# Shaping a minibinder against L-rhamnose mutarotase

The target is L-rhamnose mutarotase from Sulfobacillus: MQNRKGDESIEGGFKGLRHAFKMTIRPGTEQEYDRRQRSVYPELLQVFRDAGVKTYSIFRDGVTLFGYMEMDNPEETLRRINLSDINARWQAYMADILLTSASDASLPEVFHFEL

The starting design is a 75-residue minibinder: SENEKEIERLKKRLKDNPRGLAAVEAIEQFLKAAEDVDEEEFQIDVMLFMGGLSEEDYDLIMELFKRIAEEKRAQ

A model of the two together, with the target as the first chain:
């Protein structure tokens, strides 16, 4: 694993194999959000595995969600997930809770330790 | 500009799809941003909005993003 550029030519690859992001849920839906996340569709979890998601966690503080993913090839992985039928059904199911806003953004990594 | 025209076209095409519209609006912010925006992190951020789109709409949005990114690198 590389944590600096060195002489590696990575001009075509994504910089981060780790990606953090922030989302917002509608106020008052906190417990329902937690309930739904305990029952993520098994077929969607299989799509995550098949598409190359190495880990995916979502943490919640109030109405703010903090997502964290690891993927070796984010463009291919996210395209596979985004175009899957099961992901479309999950997104439609969650649409009454998740807010779409311009403030949803990637979070810069400011520290990393790995064994 | 051609990029601004395509952005408006996609906004009209996606006006009833909030996630698609959010992705196009993020690309609009990218077009207007200074050159110091991390292109790869921004691409992932756009893609996170793109669940539930048809393959055609997905590809149109990504093609627009990549064209803008290429033009920014050439400046």
């Amino acid at each position: 694993m590389q944590n600096r550029k060195g002489d590696e030519s990575i001009e075509g690859g994504f910089k981060g194999l780790r990606h953090a992001f922030k989302m917002t849920i509608r106020p008052g839906t906190e417990q329902e959000y937690d309930r739904r996340q305990r029952s993520v569709y098994p077929e969607l979890l299989q799509v995550f595995r098949d598409a190359g998601v190495k880990t995916y966690s979502i943490f919640r503080d109030g109405v703010t969600l903090f997502g964290y993913m690891e993927m070796d090839n984010p463009e291919e992985t996210l395209r596979r997930i985004n175009l899957s039928d099961i992901n479309a059904r999950w997104q439609a199911y969650m649409a009454d809770i998740l807010l779409t806003s311009a403030s949803d953004a990637s979070l810069p990594e400011v520290f990393h330790f790995e064994l | 500009s051609e990029n601004e025209k395509e952005i408006e076209r996609l906004k009209k095409r996606l006006k009833d799809n909030p996630r698609g519209l959010a992705a196009v609006e993020a690309i609009e912010q990218f077009l207007k941003a200074a050159e110091d925006v991390d292109e790869e992190e921004f691409q992932i951020d756009v893609m996170l909005f793109m669940g539930g789109l048809s393959e055609e709409d997905y590809d149109l949005i990504m093609e627009l993003f990549k064209r803008i990114a290429e033009e920014k690198r050439a400046q």

The site spans a helical face of the target (P74, E75, L78, R79, N82 and L83), a strand carrying H19 and F21, and loops bearing K15 and D104. Binder helix 3 lays hydrophobic side chains across this surface, while helix 4 meets the helical face with a tyrosine and several charged residues.

All structures and binding effects described here, however plausible, are computed predictions rather than measurements. Each step mutates the binder and compares it with the baseline, the best design so far.

## The helical face and its flanks

Step 1 is Y58R. In helix 4, Y58 rests against target R79, N82 and L83. On assessment, the variant is predicted to fall far short of the baseline. It has no reliable bound model and is dropped. Plausibly, arginine sacrifices the ring's packing and brings a repelling charge beside target R79.

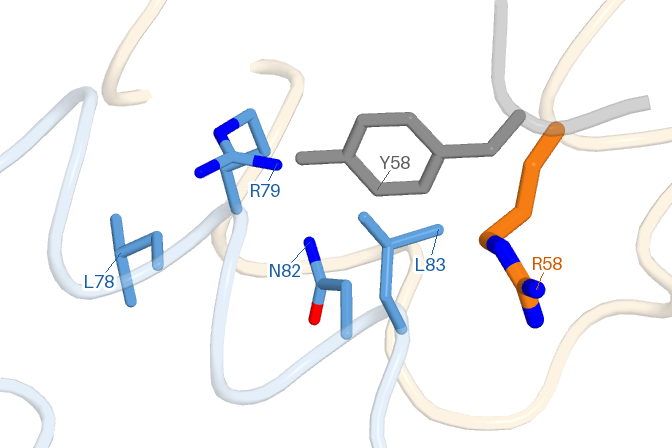
Y58R beside target L78, R79, N82 and L83, with the old side chain gray, the new one orange and target residues blue. In every panel, a dashed line is a polar contact in that particular model; the text goes by what most predictions agree on, which may be fewer bonds.

Step 2, D45F, replaces a helix 3 aspartate that grazes target H19, A105 and S106. Benchmarked against the baseline, the variant ranks about equally for predicted binding and is not kept. F45 meets target T100 in a shifted pose, but binder M47 leaves target E75 and L78, and binder E39 approaches the like-charged E75. The gains and losses may cancel.

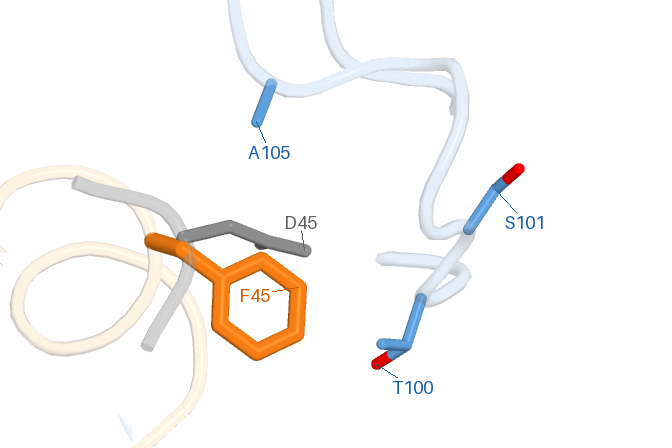
D45F near target T100, S101 and A105, with the old binder laid onto the new pose.

Step 3 pairs E40T with M47A. E40 lies against target K15 and hydrogen-bonds to its backbone; M47 covers target E75 and L78, and its backbone bonds to N82. Together, the mutations lower predicted affinity, so the baseline stands. The binder shifts, leaving T40 without a steady partner, while A47 retains target L78 and N82 but loses E75. Lost reach at either position could be responsible.

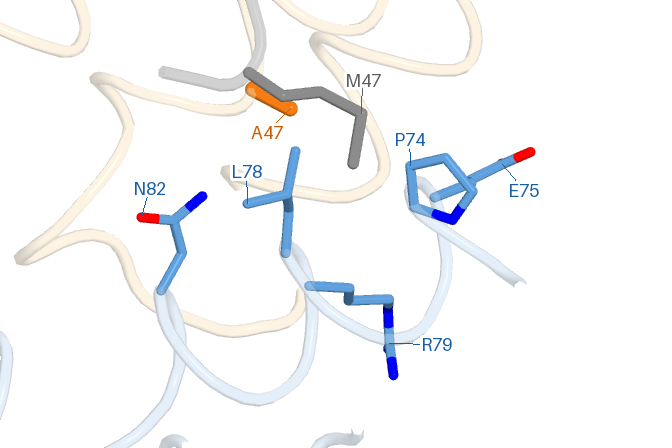
M47A beside target P74, E75, L78, R79 and N82.

Step 4 combines E55Y and Y58D. E55 forms a salt bridge with target R79 and touches L83, residues that binder Y58 also covers. Introducing the pair greatly decreases predicted affinity, and neither is kept. The model cannot place the binder with confidence. Exchanging the positions of acid and ring probably separates each from its preferred surroundings.

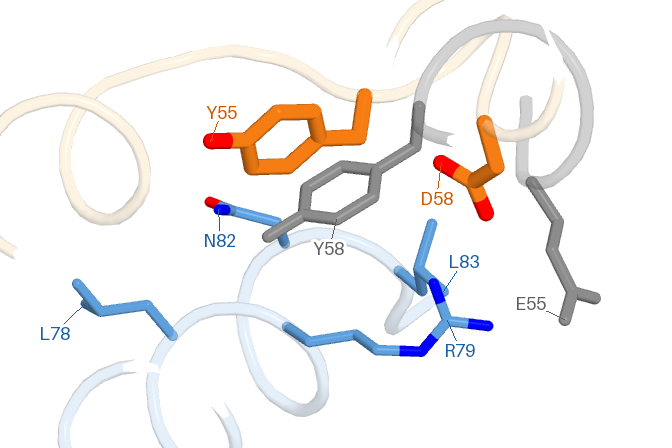
E55Y and Y58D near target L78, R79, N82 and L83, with the variant laid onto the earlier pose.

Step 5 is D59N, which neutralizes another helix 4 acid salt-bridged to target R79. Its predicted effect on binding, judged against the baseline, is an improvement, and D59N is carried forward. N59 has no lasting target contact, but binder D45, M47 and L48 gain packing against target S106, R79 and L78, respectively. Releasing the bridge may let helix 3 settle more closely, although the contacts do not establish why.

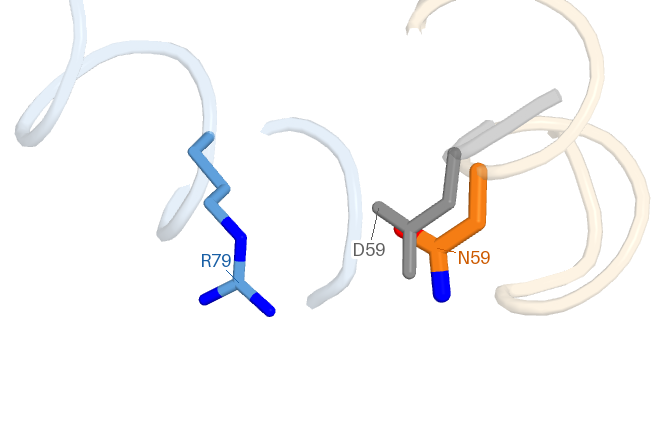
D59N beside target R79.

## Helix 3 and the middle of the site

Step 6 combines M47Y, M50T and E55Q. M47 now lies across target E75, L78 and R79, M50 brushes target N82, and E55 pairs with target R79. When assessed, this binder badly underperforms the baseline in predicted binding and is discarded. In a changed pose, Y47 only skims target T100, S101 and D104, T50 meets target M23, and Q55 keeps target L83 without the salt bridge. The bulky ring or the missing charge could have loosened the hold on the helical face.

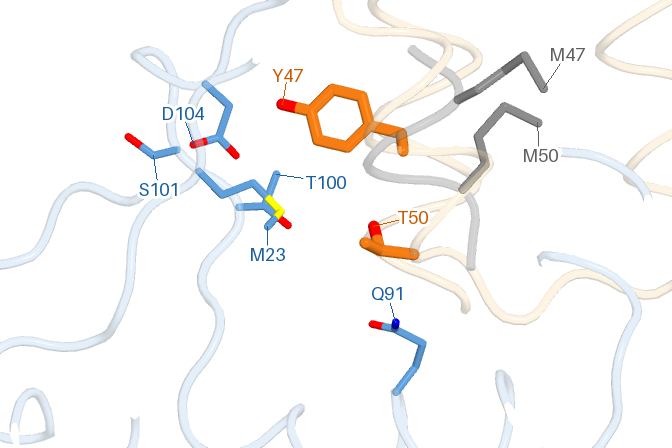
M47Y and M50T near target M23, Q91, T100, S101 and D104, with the old binder laid onto the new pose.

Step 7 makes M47H alone, replacing the methionine that spans target E75, L78 and R79. Compared with the baseline, the variant ranks far lower for predicted binding and is set aside. H47 keeps only target L78, the pose moves, and binder I44, L48 and F49 each lose packing. With these neighbors, a rigid, polar ring seems a poor substitute for flexible methionine.

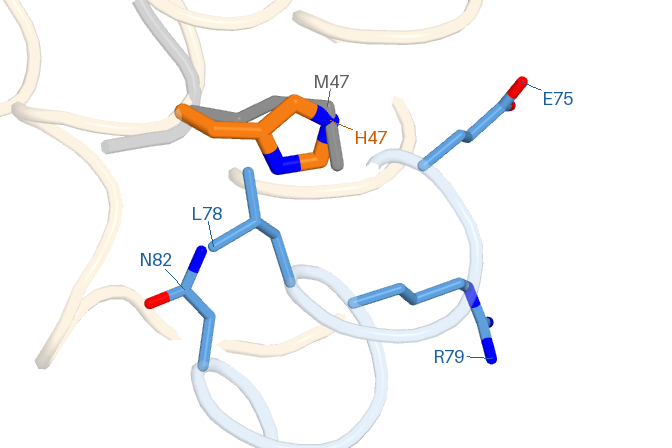
M47H beside target E75, L78, R79 and N82.

Step 8 joins L48R and E55S. L48 nestles against target F21 and L78, while E55 engages target R79 and L83. What these mutations do is sharply lower expected affinity, leaving the baseline unchanged. No dependable pose emerges. Placing a charge among hydrophobic residues is probably costly, as is removing a salt bridge, but their shares cannot be separated.

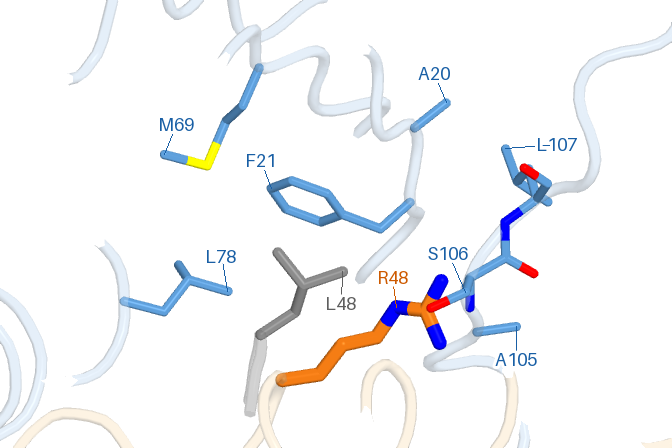
L48R near target F21, M69, L78, A105 and L107, with the variant laid onto the earlier pose.

Step 9 combines Q43M, M47H and K66H. All the old residues touch target E75: Q43 by a hydrogen bond, M47 by packing and K66 by a salt bridge. Introducing the set increases predicted affinity, and all three mutations join D59N in the baseline.

M43 lies against target P74 and E75, H47 against target L78, and H66 both touches and hydrogen-bonds to target E75. The pose shifts, with binder E41 and D45 bonding to target S106 and E41 reaching target P108. Since M47H alone is harmful in the model, context matters. Methionine at 43 may restore the packing on target E75 given up at 47, though H66 could also contribute.

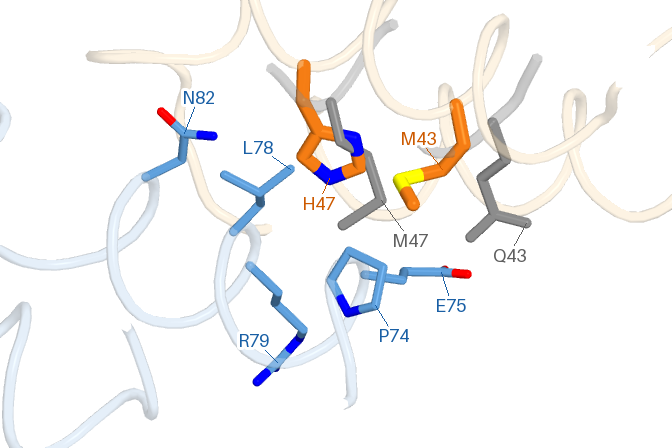
Q43M and M47H beside target P74, E75, L78, R79 and N82.

## The target's loops

Step 10 makes E40D, E41V and E55D. E40 touches target H19 and bonds to the backbone of G16, E41 meets target S106 and P108, and E55 bridges to target R79. The computed effect on binding is a large reduction, so the baseline holds. D40 has no stable partner, V41 keeps its backbone bond but loses target P108, and D55 merely grazes target L83. Aspartate preserves charge but is one methylene shorter than glutamate, suggesting that reach matters.

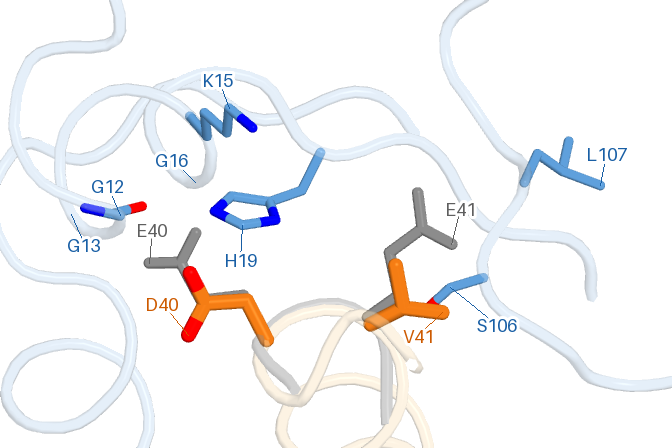
E40D and E41V near target K15, G16, H19, S106 and L107.

Step 11 pairs R19N with D45S. Binder R19, in helix 2, hydrogen-bonds to target T100, and D45 bonds to the backbone and side chain of target S106. On assessment, the variant is predicted to outperform the baseline, and both mutations are retained. N19 still bonds to target T100 and S45 to the target S106 backbone, while binder E41 loses its bond to S106. These contacts do not explain the gain; perhaps small neutral groups cost less to withdraw from water.

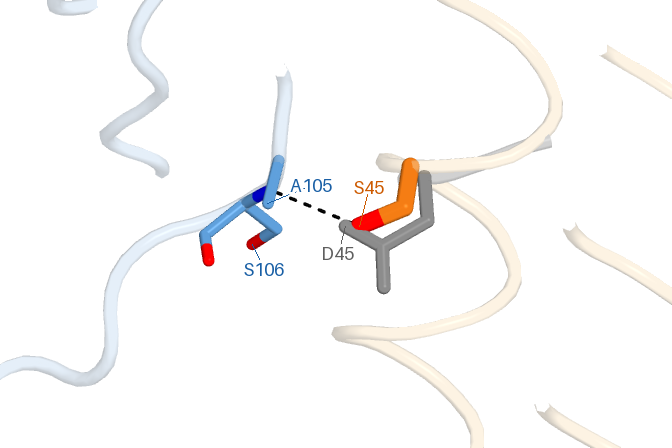
D45S beside target A105 and S106.

## The strand and its surroundings

Step 12 combines I44A, L48V and H66Y. I44 contacts target H19 and S106, L48 sits among target F21, M23, D104 and A105, and H66 engages target E75. Set against the baseline, the variant ranks far lower for modelled binding and is dropped. A44 keeps only target H19 and V48 only target F21, whereas Y66 preserves the histidine's interactions. Lost hydrophobic volume on helix 3 is thus the likelier cause.

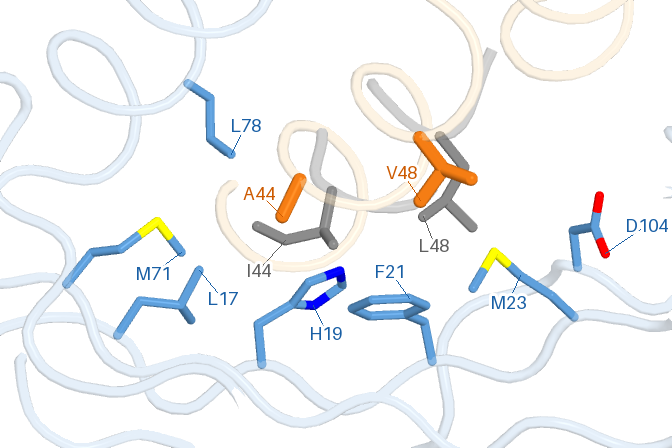
I44A and L48V near target H19, F21, M23, L78 and D104.

Step 13 makes L48Y, S54Q and Y58F. L48 fills the space by target F21, M23, D104 and A105; S54 skims target L83; Y58 covers target R79 and L83. This combination greatly lowers predicted affinity and is not adopted. Y48 retains only target M23, Q54 finds no steady partner, and F58 still lies on the helical face. A poor fit for tyrosine at 48 is a reasonable inference, though that mutation is not isolated.

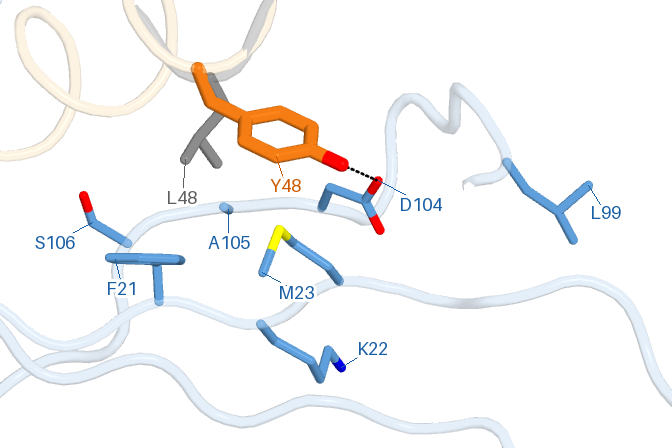
L48Y near target F21, M23, L99, D104, A105 and S106.

Step 14 joins P18N and G52N. P18 in helix 2 lightly touches target T100, and the loop residue G52 just reaches target N82 and A88. Introducing the asparagines steeply decreases expected affinity, and the baseline stays. The bound arrangement is too uncertain for contacts to supply a reason. Proline and glycine have unusual backbone preferences, so either replacement may disturb the binder's own shape.

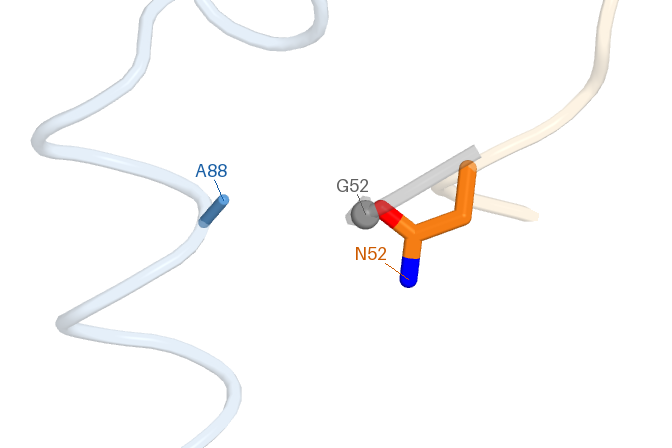
G52N beside target A88.

Step 15 is F49L, at a helix 3 ring that rests on target T100 and D104. Judged against the baseline, the predicted effect is a reduction in binding, so phenylalanine remains. L49 holds target D104 but not T100, and binder M50 and G51 lose their contacts with target N82. The broader ring probably helps seat the end of the helix and the following loop.

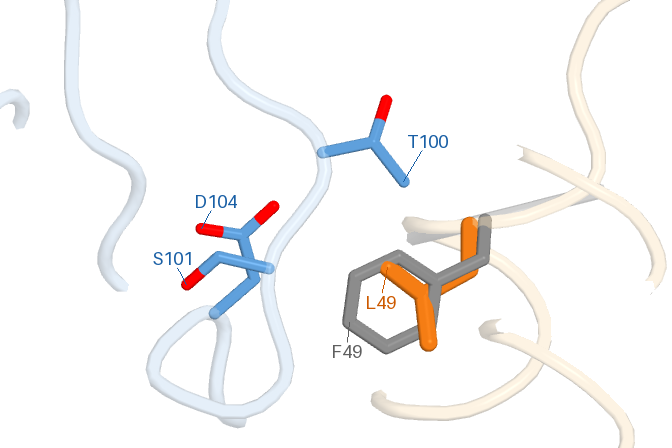
F49L beside target T100, S101 and D104.

Step 16 combines E41K, I44M and M62N. E41 lies against target P108, I44 against target H19 and S106, and M62 scarcely reaches target E75. Once assessed, this binder trails the baseline by a wide margin in predicted binding and is discarded. K41 only brushes target S106, M44 touches target H19 and L78, and N62 hydrogen-bonds to target E75. Binder L48 and F49 both leave target D104, suggesting that a looser grip on that loop outweighs the new bond.

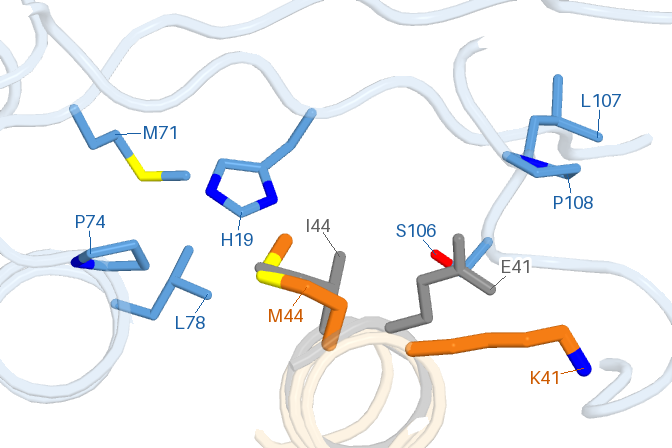
E41K and I44M near target H19, P74, L78, S106 and P108.

Step 17 pairs L48A with M50I. L48 spans target F21, M23, D104 and A105, while M50 leans on target N82. Benchmarked against the baseline, the variant ranks far lower for predicted binding and is not kept. I50 still meets target N82, but A48 has no persistent contact, pointing to the vacated leucine space as the probable cause.

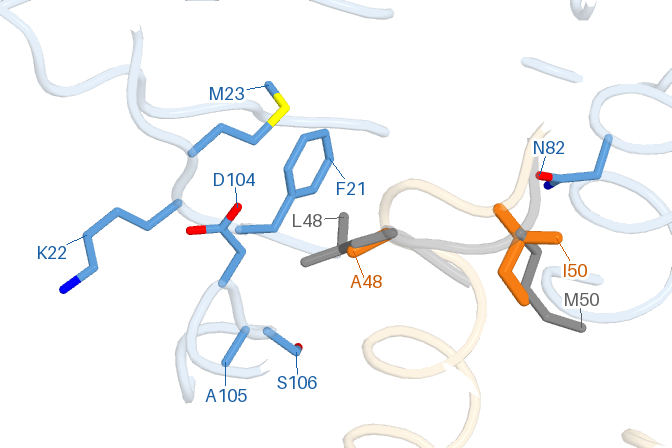
L48A and M50I near target F21, M23, N82, D104 and A105.

## The interface as a whole

The best design comes from step 11, carries R19N, Q43M, D45S, M47H, D59N and K66H, and ranks far above the start for predicted binding.

Its sequence is: SENEKEIERLKKRLKDNPNGLAAVEAIEQFLKAAEDVDEEEFMISVHLFMGGLSEEDYNLIMELFHRIAEEKRAQ

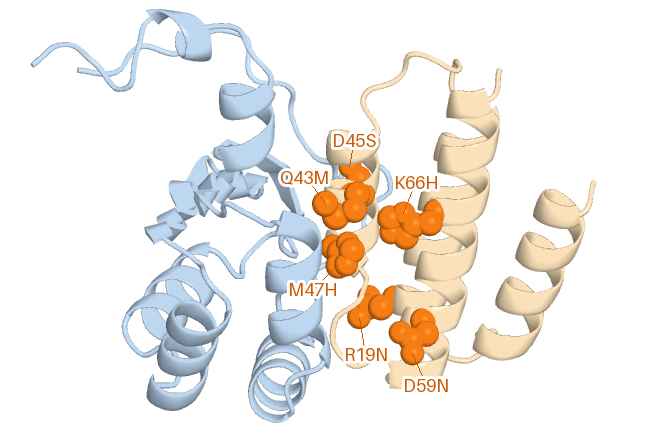
The final complex, with the target pale blue, the binder pale orange and side chains that differ from the start as orange spheres.

The predictions favor a closely fitted hydrophobic face on binder helix 3: I44 against target H19 and S106, L48 between the target's strand and its D104 loop, and F49 over target T100 and D104. Every variant with a smaller, aromatic or charged residue at 48 fares far worse, although each carries other mutations too.

On the target's helical face, they favor a ring at binder position 58 and a full-length glutamate at 55 beside target R79, with neutral asparagine preferred to aspartate at 59. Around target E75, binder M43, H47 and H66 are favored as a set, as are the small polar N19 and S45 facing target T100 and S106.

The modelled results argue against charge at binder positions 48 or 58, trimming the hydrophobic face, introducing H47 alone, and replacing P18 and G52 together.